Scientist: The target is the bacterial circadian clock protein KaiB: MSTIKLRLYIAGRTATAEKAIRNLHRIASELEQRGEELDIEVNDVLERPQLAEDERILAAPLLIKKLPPPVRRIVGDLSEQEKILIGIDLVTDKGSGDEEA

The starting binder is an antibody Fv, numbered sequentially along each chain: VH: QVQLVQSGAEVKKPGASVKVSCKASGYNNLYPTIHWVRQAPGQGLEWMGYIIPVFGETKYAQNFQDRVTMTRDTSISTAYMELSRLRSDDTAVYYCARSKSPVRLFGRVYWGQGTTVTVSS VL: DIVMSQSPSSLSASVGDRVTITCKSSQSLYNSRAKKNYLAWYQQKPGKSPKLLIYWASRLESGVPDRFSGSGSGTDFTLTISSLQPEDFATYYCQQQLSGHTFGQGTKLEIK

Modelled complex:
């Protein structure tokens, strides 16, 4: 029912940023194949510096899941899809004590 | 706000090729799939295909598969559609379109202003 | 490619009328994994780009008046306008989004 709202923040079009964008597309395609409705944006904070201040962005690339609650934030290139899905509360984590990247 | 700005009108002779550009402005310009749709005068909408710019992956409608090439230049946030071996019935307005979804035109859809291509001898 | 057929090709109606437009696809548009029908409805006025009204057969796009509704599944779909307004006179297209994004031929809705 609810829309999954994802925002990826990059700081310039570095190799890591481009990798994060590609991985976001793969994650989004998987979620859509599961029947999820998505609202996805990729924003470059060098083009819109106010976004870095508003979202308290201290590292990039940064993925923020804004909806559904709770808000979740993940730094990095998003390369491990299942860990990303767990880290944004879209898949239940079965493990104990593992750090989320 | 996202805008799609297309290249200007073209007049071509039969047998030539045309390459239409679609430049995305705004922050969300590398993510979305870019679709191409045309409309001949007095006719309906005709989907031509799409390109996923971050991968360069394309899917073409069957009727265009042997004549259309879709490409992109991610450094300038621009997608291209090239149609070869033009015929008079290729005279149409050509649109690019995108949405916030990864492949499908779901949610708010953004359209370019259209590019008129006229094919005449 | 999936072939889309609309009926009728044109329709005359008055303000306040209830209008239905049908769309048939050459194969099912239902995706069992997503549990969705990949069918959209667009409105287009002369000289303007198309406007999305409905996706997933029945989901109303944000900002679209609720007099518009979509129904159907599999191969048979319907767009309904419950009470026509002057701004609703346009051409309407269905579009499959399961394999490619092919359009129906359109239905022109004219004022009576």
């Amino acid at each position: 029912m609810s829309t999954i709202k994802l925002r990826l923040y990059i700081a310039g079009r570095t190799a890591t940023a481009e990798k994060a964008i590609r991985n976001l597309h793969r994650i989004a395609s998987e979620l859509e194949q599961r029947g999820e409705e998505l609202d996805i944006e990729v924003n470059d904070v060098l083009e819109r510096p106010q976004l870095a201040e508003d979202e308290r962005i201290l590292a990039a690339p940064l993925l923020i899941k804004k909806l559904p609650p709770p808000v979740r934030r993940i730094v990095g290139d998003l390369s491990e899809q299942e860990k990303i899905l767990i880290g944004i509360d879209l898949v239940t984590d079965k493990g104990s004590g593992d750090e989320e990247a | 706000q996202v805008q799609l700005v297309q290249s200007g009108a073209e007049v071509k002779k039969p047998g030539a090729s045309v390459k239409v550009s679609c430049k995305a402005s705004g922050y969300n310009n590398l993510y979305p799939t870019i679709h191409w749709v045309r409309q001949a005068p007095g006719q309906g909408l005709e989907w031509m295909g799409y390109i996923i710019p971050v991968f360069g992956e394309t899917k073409y409608a069957q009727n265009f598969q042997d004549r259309v090439t879709m490409t992109r230049d991610t450094s300038i946030s621009t997608a291209y559609m090239e149609l070869s071996r033009l015929r008079s019935d290729d005279t149409a307005v050509y649109y690019c379109a995108r949405s916030k979804s990864p492949v499908r035109l779901f949610g708010r859809v953004y359209w370019g202003q259209g590019t008129t291509v006229t094919v005449s001898s | 490619d999936i072939v889309m057929s609309q009926s009728p090709s044109s329709l005359s109606a008055s303000v306040g009328d209830r209008v239905t437009i049908t769309c048939k696809s050459s194969q099912s548009l239902y995706n069992s994994r997503a549990k969705k029908n990949y069918l959209a409805w667009y409105q287009q006025k002369p000289g303007k780009s198309p406007k999305l009204l409905i996706y997933w057969a029945s989901r109303l796009e944000s900002g679209v008046p609720d007099r518009f509704s979509g129904s159907g599944s599999g191969t048979d779909f319907t767009l309904t306008i419950s009470s026509l307004q002057p701004e609703d006179f346009a051409t309407y297209y269905c579009q499959q989004q399961l394999s490619g994004h092919t359009f129906g031929q359109g239905t022109k809705l004219e004022i009576k």

How does it sit?

Colleague: The structures and binding effects are predicted rather than measured, and could be wrong. Heavy-chain CDR-H1 and CDR-H2 cover the target's helix around His25 and the strand carrying Ile40 and Val42. CDR-H3 meets the target's acidic Glu32, Asp39 and Glu41, while the light chain holds the helix end at Gln33 and nearby Glu37.

Scientist: Heavy-chain Lys100 in CDR-H3 forms salt bridges with target Asp39 and Glu41, close to Arg7. What's the effect of p.Lys100Asn on binding?

Colleague: Neutral, as predicted. Asn100 hydrogen-bonds to target Asp39. Relief from Arg7's repulsion may offset the lost salt bridges. The start remains the working design, which changes only when a step improves on it.

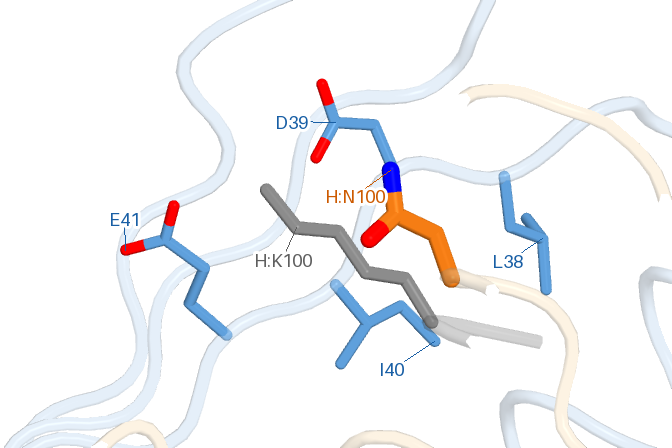
Heavy-chain p.Lys100Asn, with the old side chain gray, the new one orange, and target Leu38 to Glu41 blue. The close-ups each come from a single predicted structure, whose polar contacts are dashed; a bond that most other predictions lack is treated as absent in the text.

Scientist: Heavy-chain Asn28 in CDR-H1 grazes target Val42. Evaluate p.Asn28Met: better binder, worse, or equivalent?

Colleague: Equivalent in the model. Met28 finds no lasting partner, and heavy-chain Leu30 trades target Arg13 for packing and a backbone hydrogen bond with Val42. Asn28 probably has little to lose.

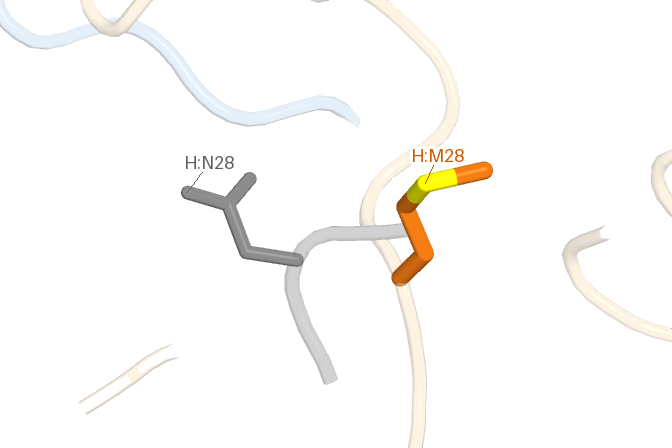
Heavy-chain p.Asn28Met, with the old binder overlaid on the new pose.

Scientist: Heavy-chain Arg104 in CDR-H3 makes a salt bridge to target Glu32. Will the target be bound less tightly after p.Arg104Lys?

Colleague: No, about equally tightly, by prediction. Lys104 hardly reaches Glu32, suggesting that this bridge is dispensable.

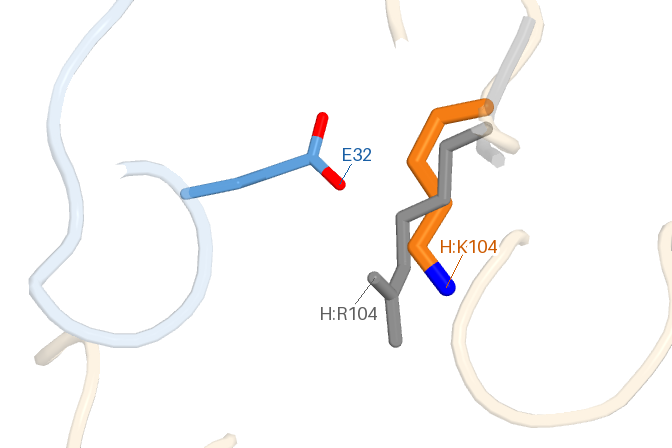
Heavy-chain p.Arg104Lys beside target Glu32.

Scientist: Heavy-chain Gly26 in CDR-H1 has no persistent target contact. Does p.Gly26Phe reduce binding?

Colleague: No, predicted binding holds. The ring doesn't engage the target either, so its hydrophobic surface apparently goes unused.

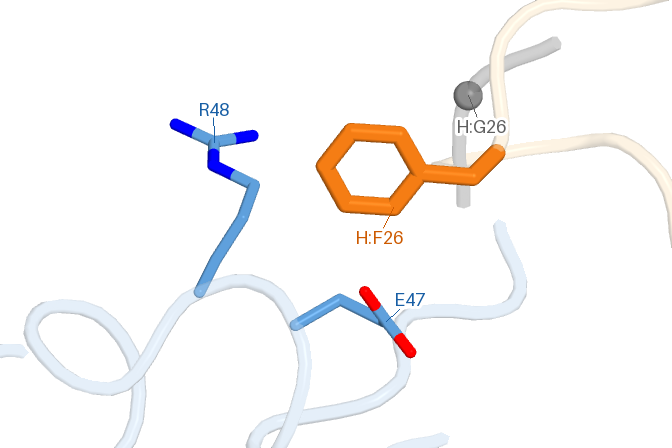
Heavy-chain p.Gly26Phe with target Glu47 and Arg48.

Scientist: Light-chain Ala34 in CDR-L1 shares a backbone-to-backbone hydrogen bond with target Gln33. Would p.Ala34Gln make a stronger or weaker binder?

Colleague: Far weaker, the prediction says. That bond disappears, and Gln34 only brushes target Arg34 and Gly35. Light-chain Arg33 also stops packing against Gln33. The longer side chain may keep the loop from seating closely.

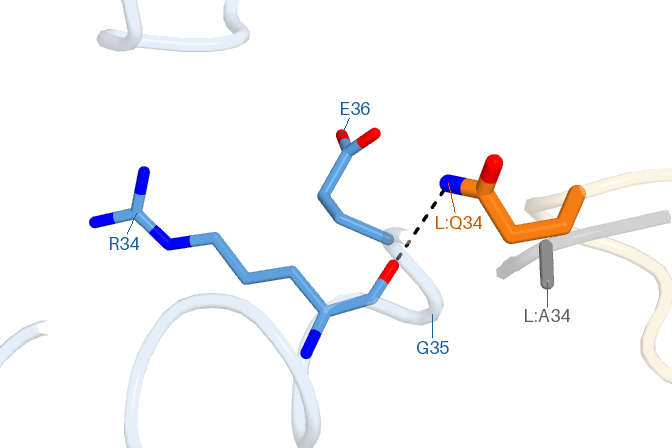
Light-chain p.Ala34Gln near target Arg34, Gly35 and Glu36, with the old binder overlaid on the new pose.

Scientist: Heavy-chain Pro32 in CDR-H1 doesn't steadily touch the target. Could p.Pro32Gly boost binding?

Colleague: Yes, it's predicted to, and Gly32 enters the working design. Glycine makes no lasting contact itself, but heavy-chain Asn28 now meets target Arg48, and heavy-chain Leu30 leaves Arg13 to pair its backbone with Val42. Removing proline's constraint may let the loop settle better. The Leu30 shift alone can't explain it, since p.Asn28Met produces that too.

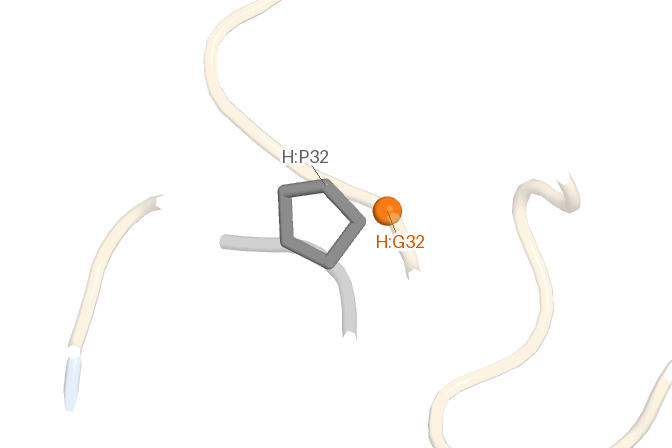
Heavy-chain p.Pro32Gly in close-up.

Scientist: Heavy-chain Val54 in CDR-H2 rests on target Ile21 and hydrogen-bonds through its backbone to Arg13. Light-chain Trp56 in CDR-L2 lies against target Glu36 and Glu37. What's the effect of heavy-chain p.Val54Asp/light-chain p.Trp56His?

Colleague: Negative, as computed. Asp54 still touches Ile21 but loses the Arg13 bond, while His56 only skims Glu37. Placing a charge against a hydrocarbon could be costly, as could shrinking the ring. This step can't separate them.

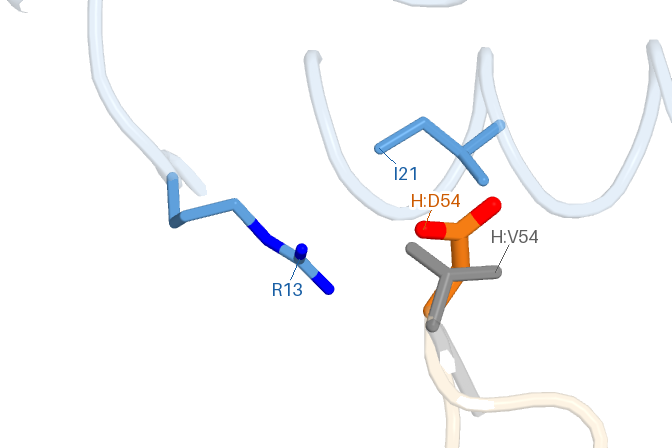
Heavy-chain p.Val54Asp with target Arg13 and Ile21.

Scientist: So heavy-chain Val54 still meets target Arg13 and Ile21, and heavy-chain Lys100 still bridges to Asp39 and Glu41. Is p.Val54Ile/p.Lys100Asn better, worse, or equivalent?

Colleague: A better binder in the model, and both edits join the working design. Ile54 keeps valine's contacts and also reaches target Val42, while Asn100 hydrogen-bonds to the backbone of target Ile40. Fuller hydrophobic packing is a plausible reason, given that p.Lys100Asn alone is neutral. But that comparison lacks Gly32, so neither edit gets sole credit.

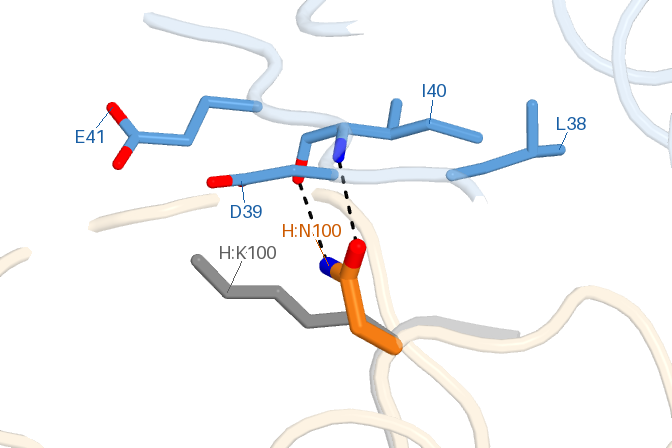
Heavy-chain p.Lys100Asn alongside target Leu38 to Glu41.

Scientist: Heavy-chain Asn29 in CDR-H1 hydrogen-bonds to the target backbone at Ile40 and Val42, and touches Glu41. Will binding be looser after p.Asn29Phe?

Colleague: No, it's predicted to be tighter, so the working design takes Phe29. The ring has no stable target contact. Heavy-chain Asn28 now rests on target Val42, and heavy-chain Leu30 moves from there to Arg13 and Ile21. Loop repacking may help, but with hydrogen bonds lost, the contacts don't clearly explain the gain.

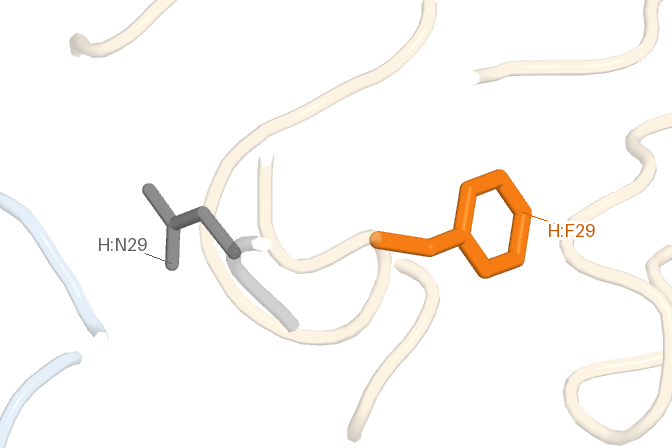
Heavy-chain p.Asn29Phe, with the old binder superimposed on the new pose.

Scientist: Light-chain Ala34 retains its backbone bond to target Gln33. Does p.Ala34Tyr reduce binding?

Colleague: Yes, computed binding falls. Tyr34 leans on target Gln33 and Arg34, but the backbone bond goes, along with light-chain Arg33's salt bridge to Glu30 and hydrogen bond to Gln33. As with glutamine, bulk seems to unseat the loop.

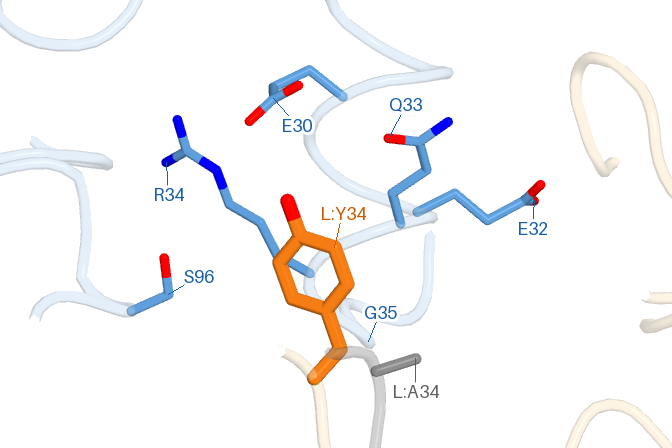
Light-chain p.Ala34Tyr with target Glu30 and Glu32 to Gly35.

Scientist: Heavy-chain Arg104 now only grazes target Glu32. Would you call the binder stronger or weaker with p.Arg104Tyr?

Colleague: Neither; the prediction is comparable to before. Tyr104 lies against Glu32, while light-chain Lys36 loses touch with target Met1. Position 104 apparently doesn't need a positive charge.

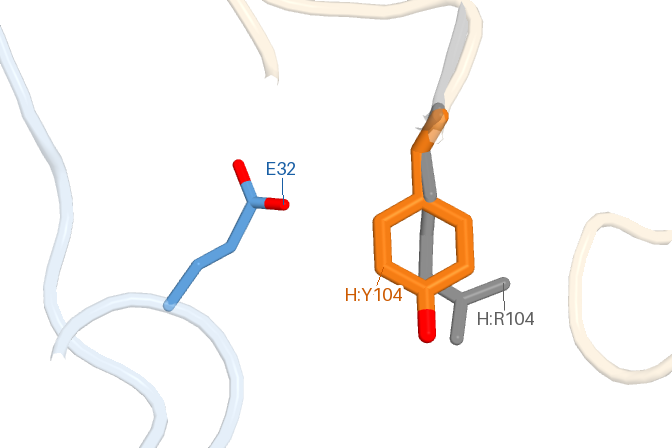
Heavy-chain p.Arg104Tyr beside target Glu32.

Scientist: In CDR-L1, light-chain Arg33 bonds to target Glu30 and Gln33 near the like-charged Arg34, and light-chain Lys36 touches target Met1 and Gly35. Could p.Arg33Lys/p.Lys36Arg boost binding?

Colleague: No, it's expected to stay level. Lys33 simply rests on Gln33, while Arg36 leaves Met1 and hydrogen-bonds to Gly35's backbone. That bond and reduced repulsion may balance the losses.

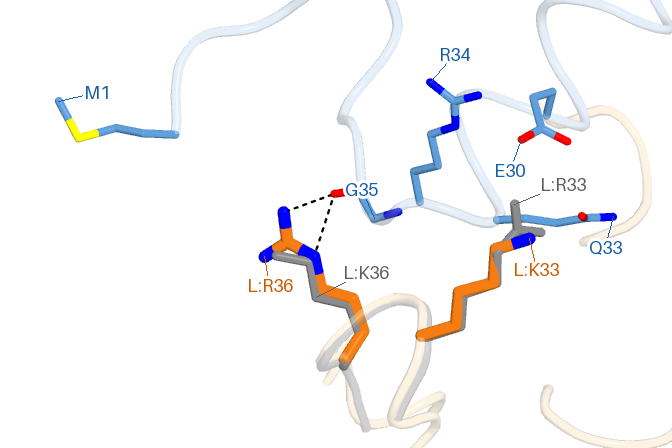
Light-chain p.Arg33Lys/p.Lys36Arg with target Met1, Glu30 and Gln33 to Gly35.

Scientist: Heavy-chain Asn100 hydrogen-bonds to target Ile40's backbone. What's the effect of p.Asn100His?

Colleague: Neutral, by prediction. His100 keeps that bond and adds packing along target Leu38, Asp39 and Ile40. It probably fills the same polar role, with little benefit from the extra surface.

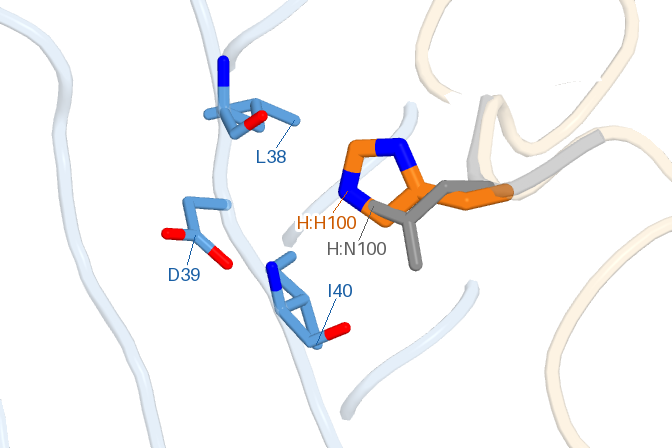
Heavy-chain p.Asn100His with target Leu38, Asp39 and Ile40.

Scientist: Light-chain Lys36 sits against target Met1 and Gly35. How does p.Lys36His rate: better, worse, or equivalent?

Colleague: Equivalent, as modelled. His36 stays on Gly35 and exchanges Met1 for a hydrogen bond to Gly35's backbone, seemingly an even trade.

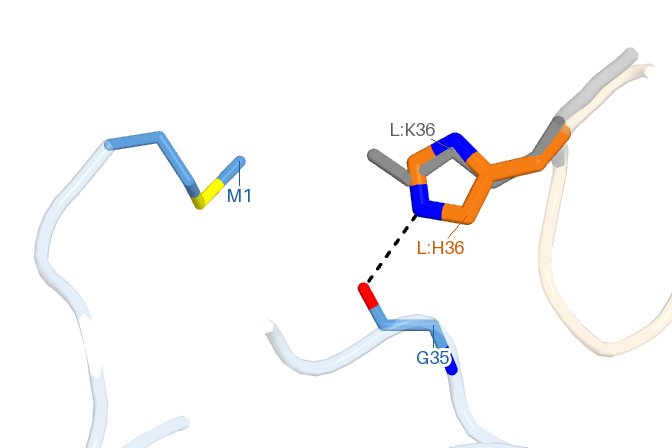
Light-chain p.Lys36His with target Met1 and Gly35.

Scientist: Heavy-chain Arg108 in CDR-H3 now forms salt bridges with target Asp39 and Glu41, near Arg7. Will the target be held less tightly after p.Arg108Leu?

Colleague: Yes, less tightly in the prediction. Leu108 has no lasting contact, and the contacts around target His25 rearrange. Losing the salt bridges probably outweighs any relief from Arg7, so Arg108 stays.

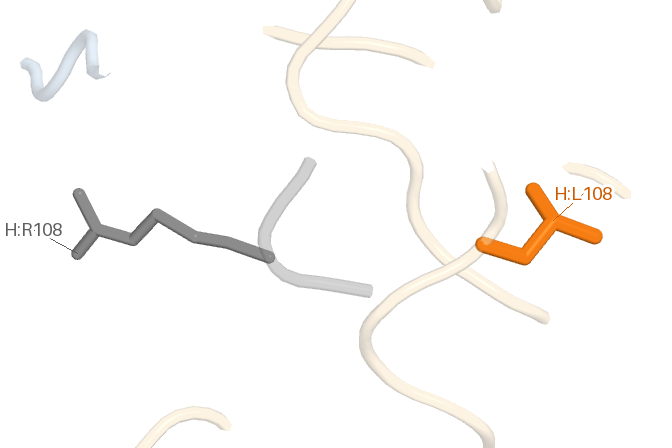
Heavy-chain p.Arg108Leu, with the old binder overlaid on the new pose.

Scientist: Which design comes out best overall?

Colleague: The one with heavy-chain p.Asn29Phe/p.Pro32Gly/p.Val54Ile/p.Lys100Asn and an unchanged light chain: VH: QVQLVQSGAEVKKPGASVKVSCKASGYNFLYGTIHWVRQAPGQGLEWMGYIIPIFGETKYAQNFQDRVTMTRDTSISTAYMELSRLRSDDTAVYYCARSNSPVRLFGRVYWGQGTTVTVSS VL: DIVMSQSPSSLSASVGDRVTITCKSSQSLYNSRAKKNYLAWYQQKPGKSPKLLIYWASRLESGVPDRFSGSGSGTDFTLTISSLQPEDFATYYCQQQLSGHTFGQGTKLEIK

It's predicted to bind far better than the start, and its interface is modelled with confidence.

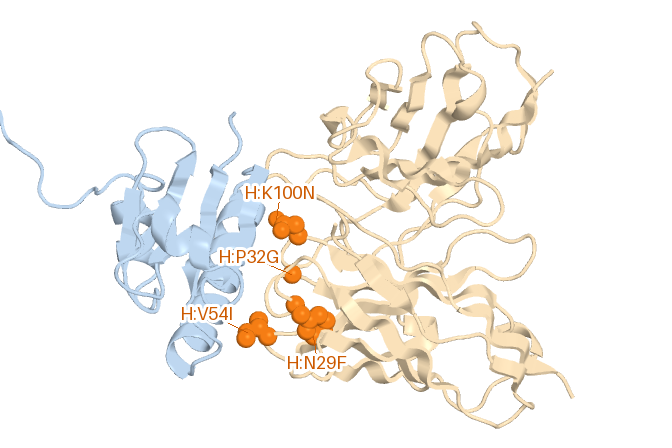
The whole final complex, with the target pale blue, the binder pale orange, and side chains that differ from the start as orange spheres.

Scientist: What does this target want from a binder?

Colleague: The predictions favor hydrophobic and aromatic cover over target Ile21, His25 and Val42, supplied by heavy-chain Leu30, Tyr31, Ile52, Ile54 and Phe55. Heavy-chain Phe29 and Gly32 seem to help indirectly, through loop shape. Along the target's acidic strand, they favor a positive heavy-chain Arg108 and a hydrogen-bonding asparagine or histidine at heavy-chain 100. At the helix end, they favor a small light-chain Ala34 whose backbone can reach target Gln33, with light-chain Tyr55, Trp56 and Arg59 around target Glu37.

Heavy-chain 26, 28 and 104 and light-chain 36 tolerate the replacements tried without gaining from them. The predictions argue against bulk at light-chain 34, losing the charge at heavy-chain 108, and combining an acid at heavy-chain 54 with a smaller ring at light-chain 56.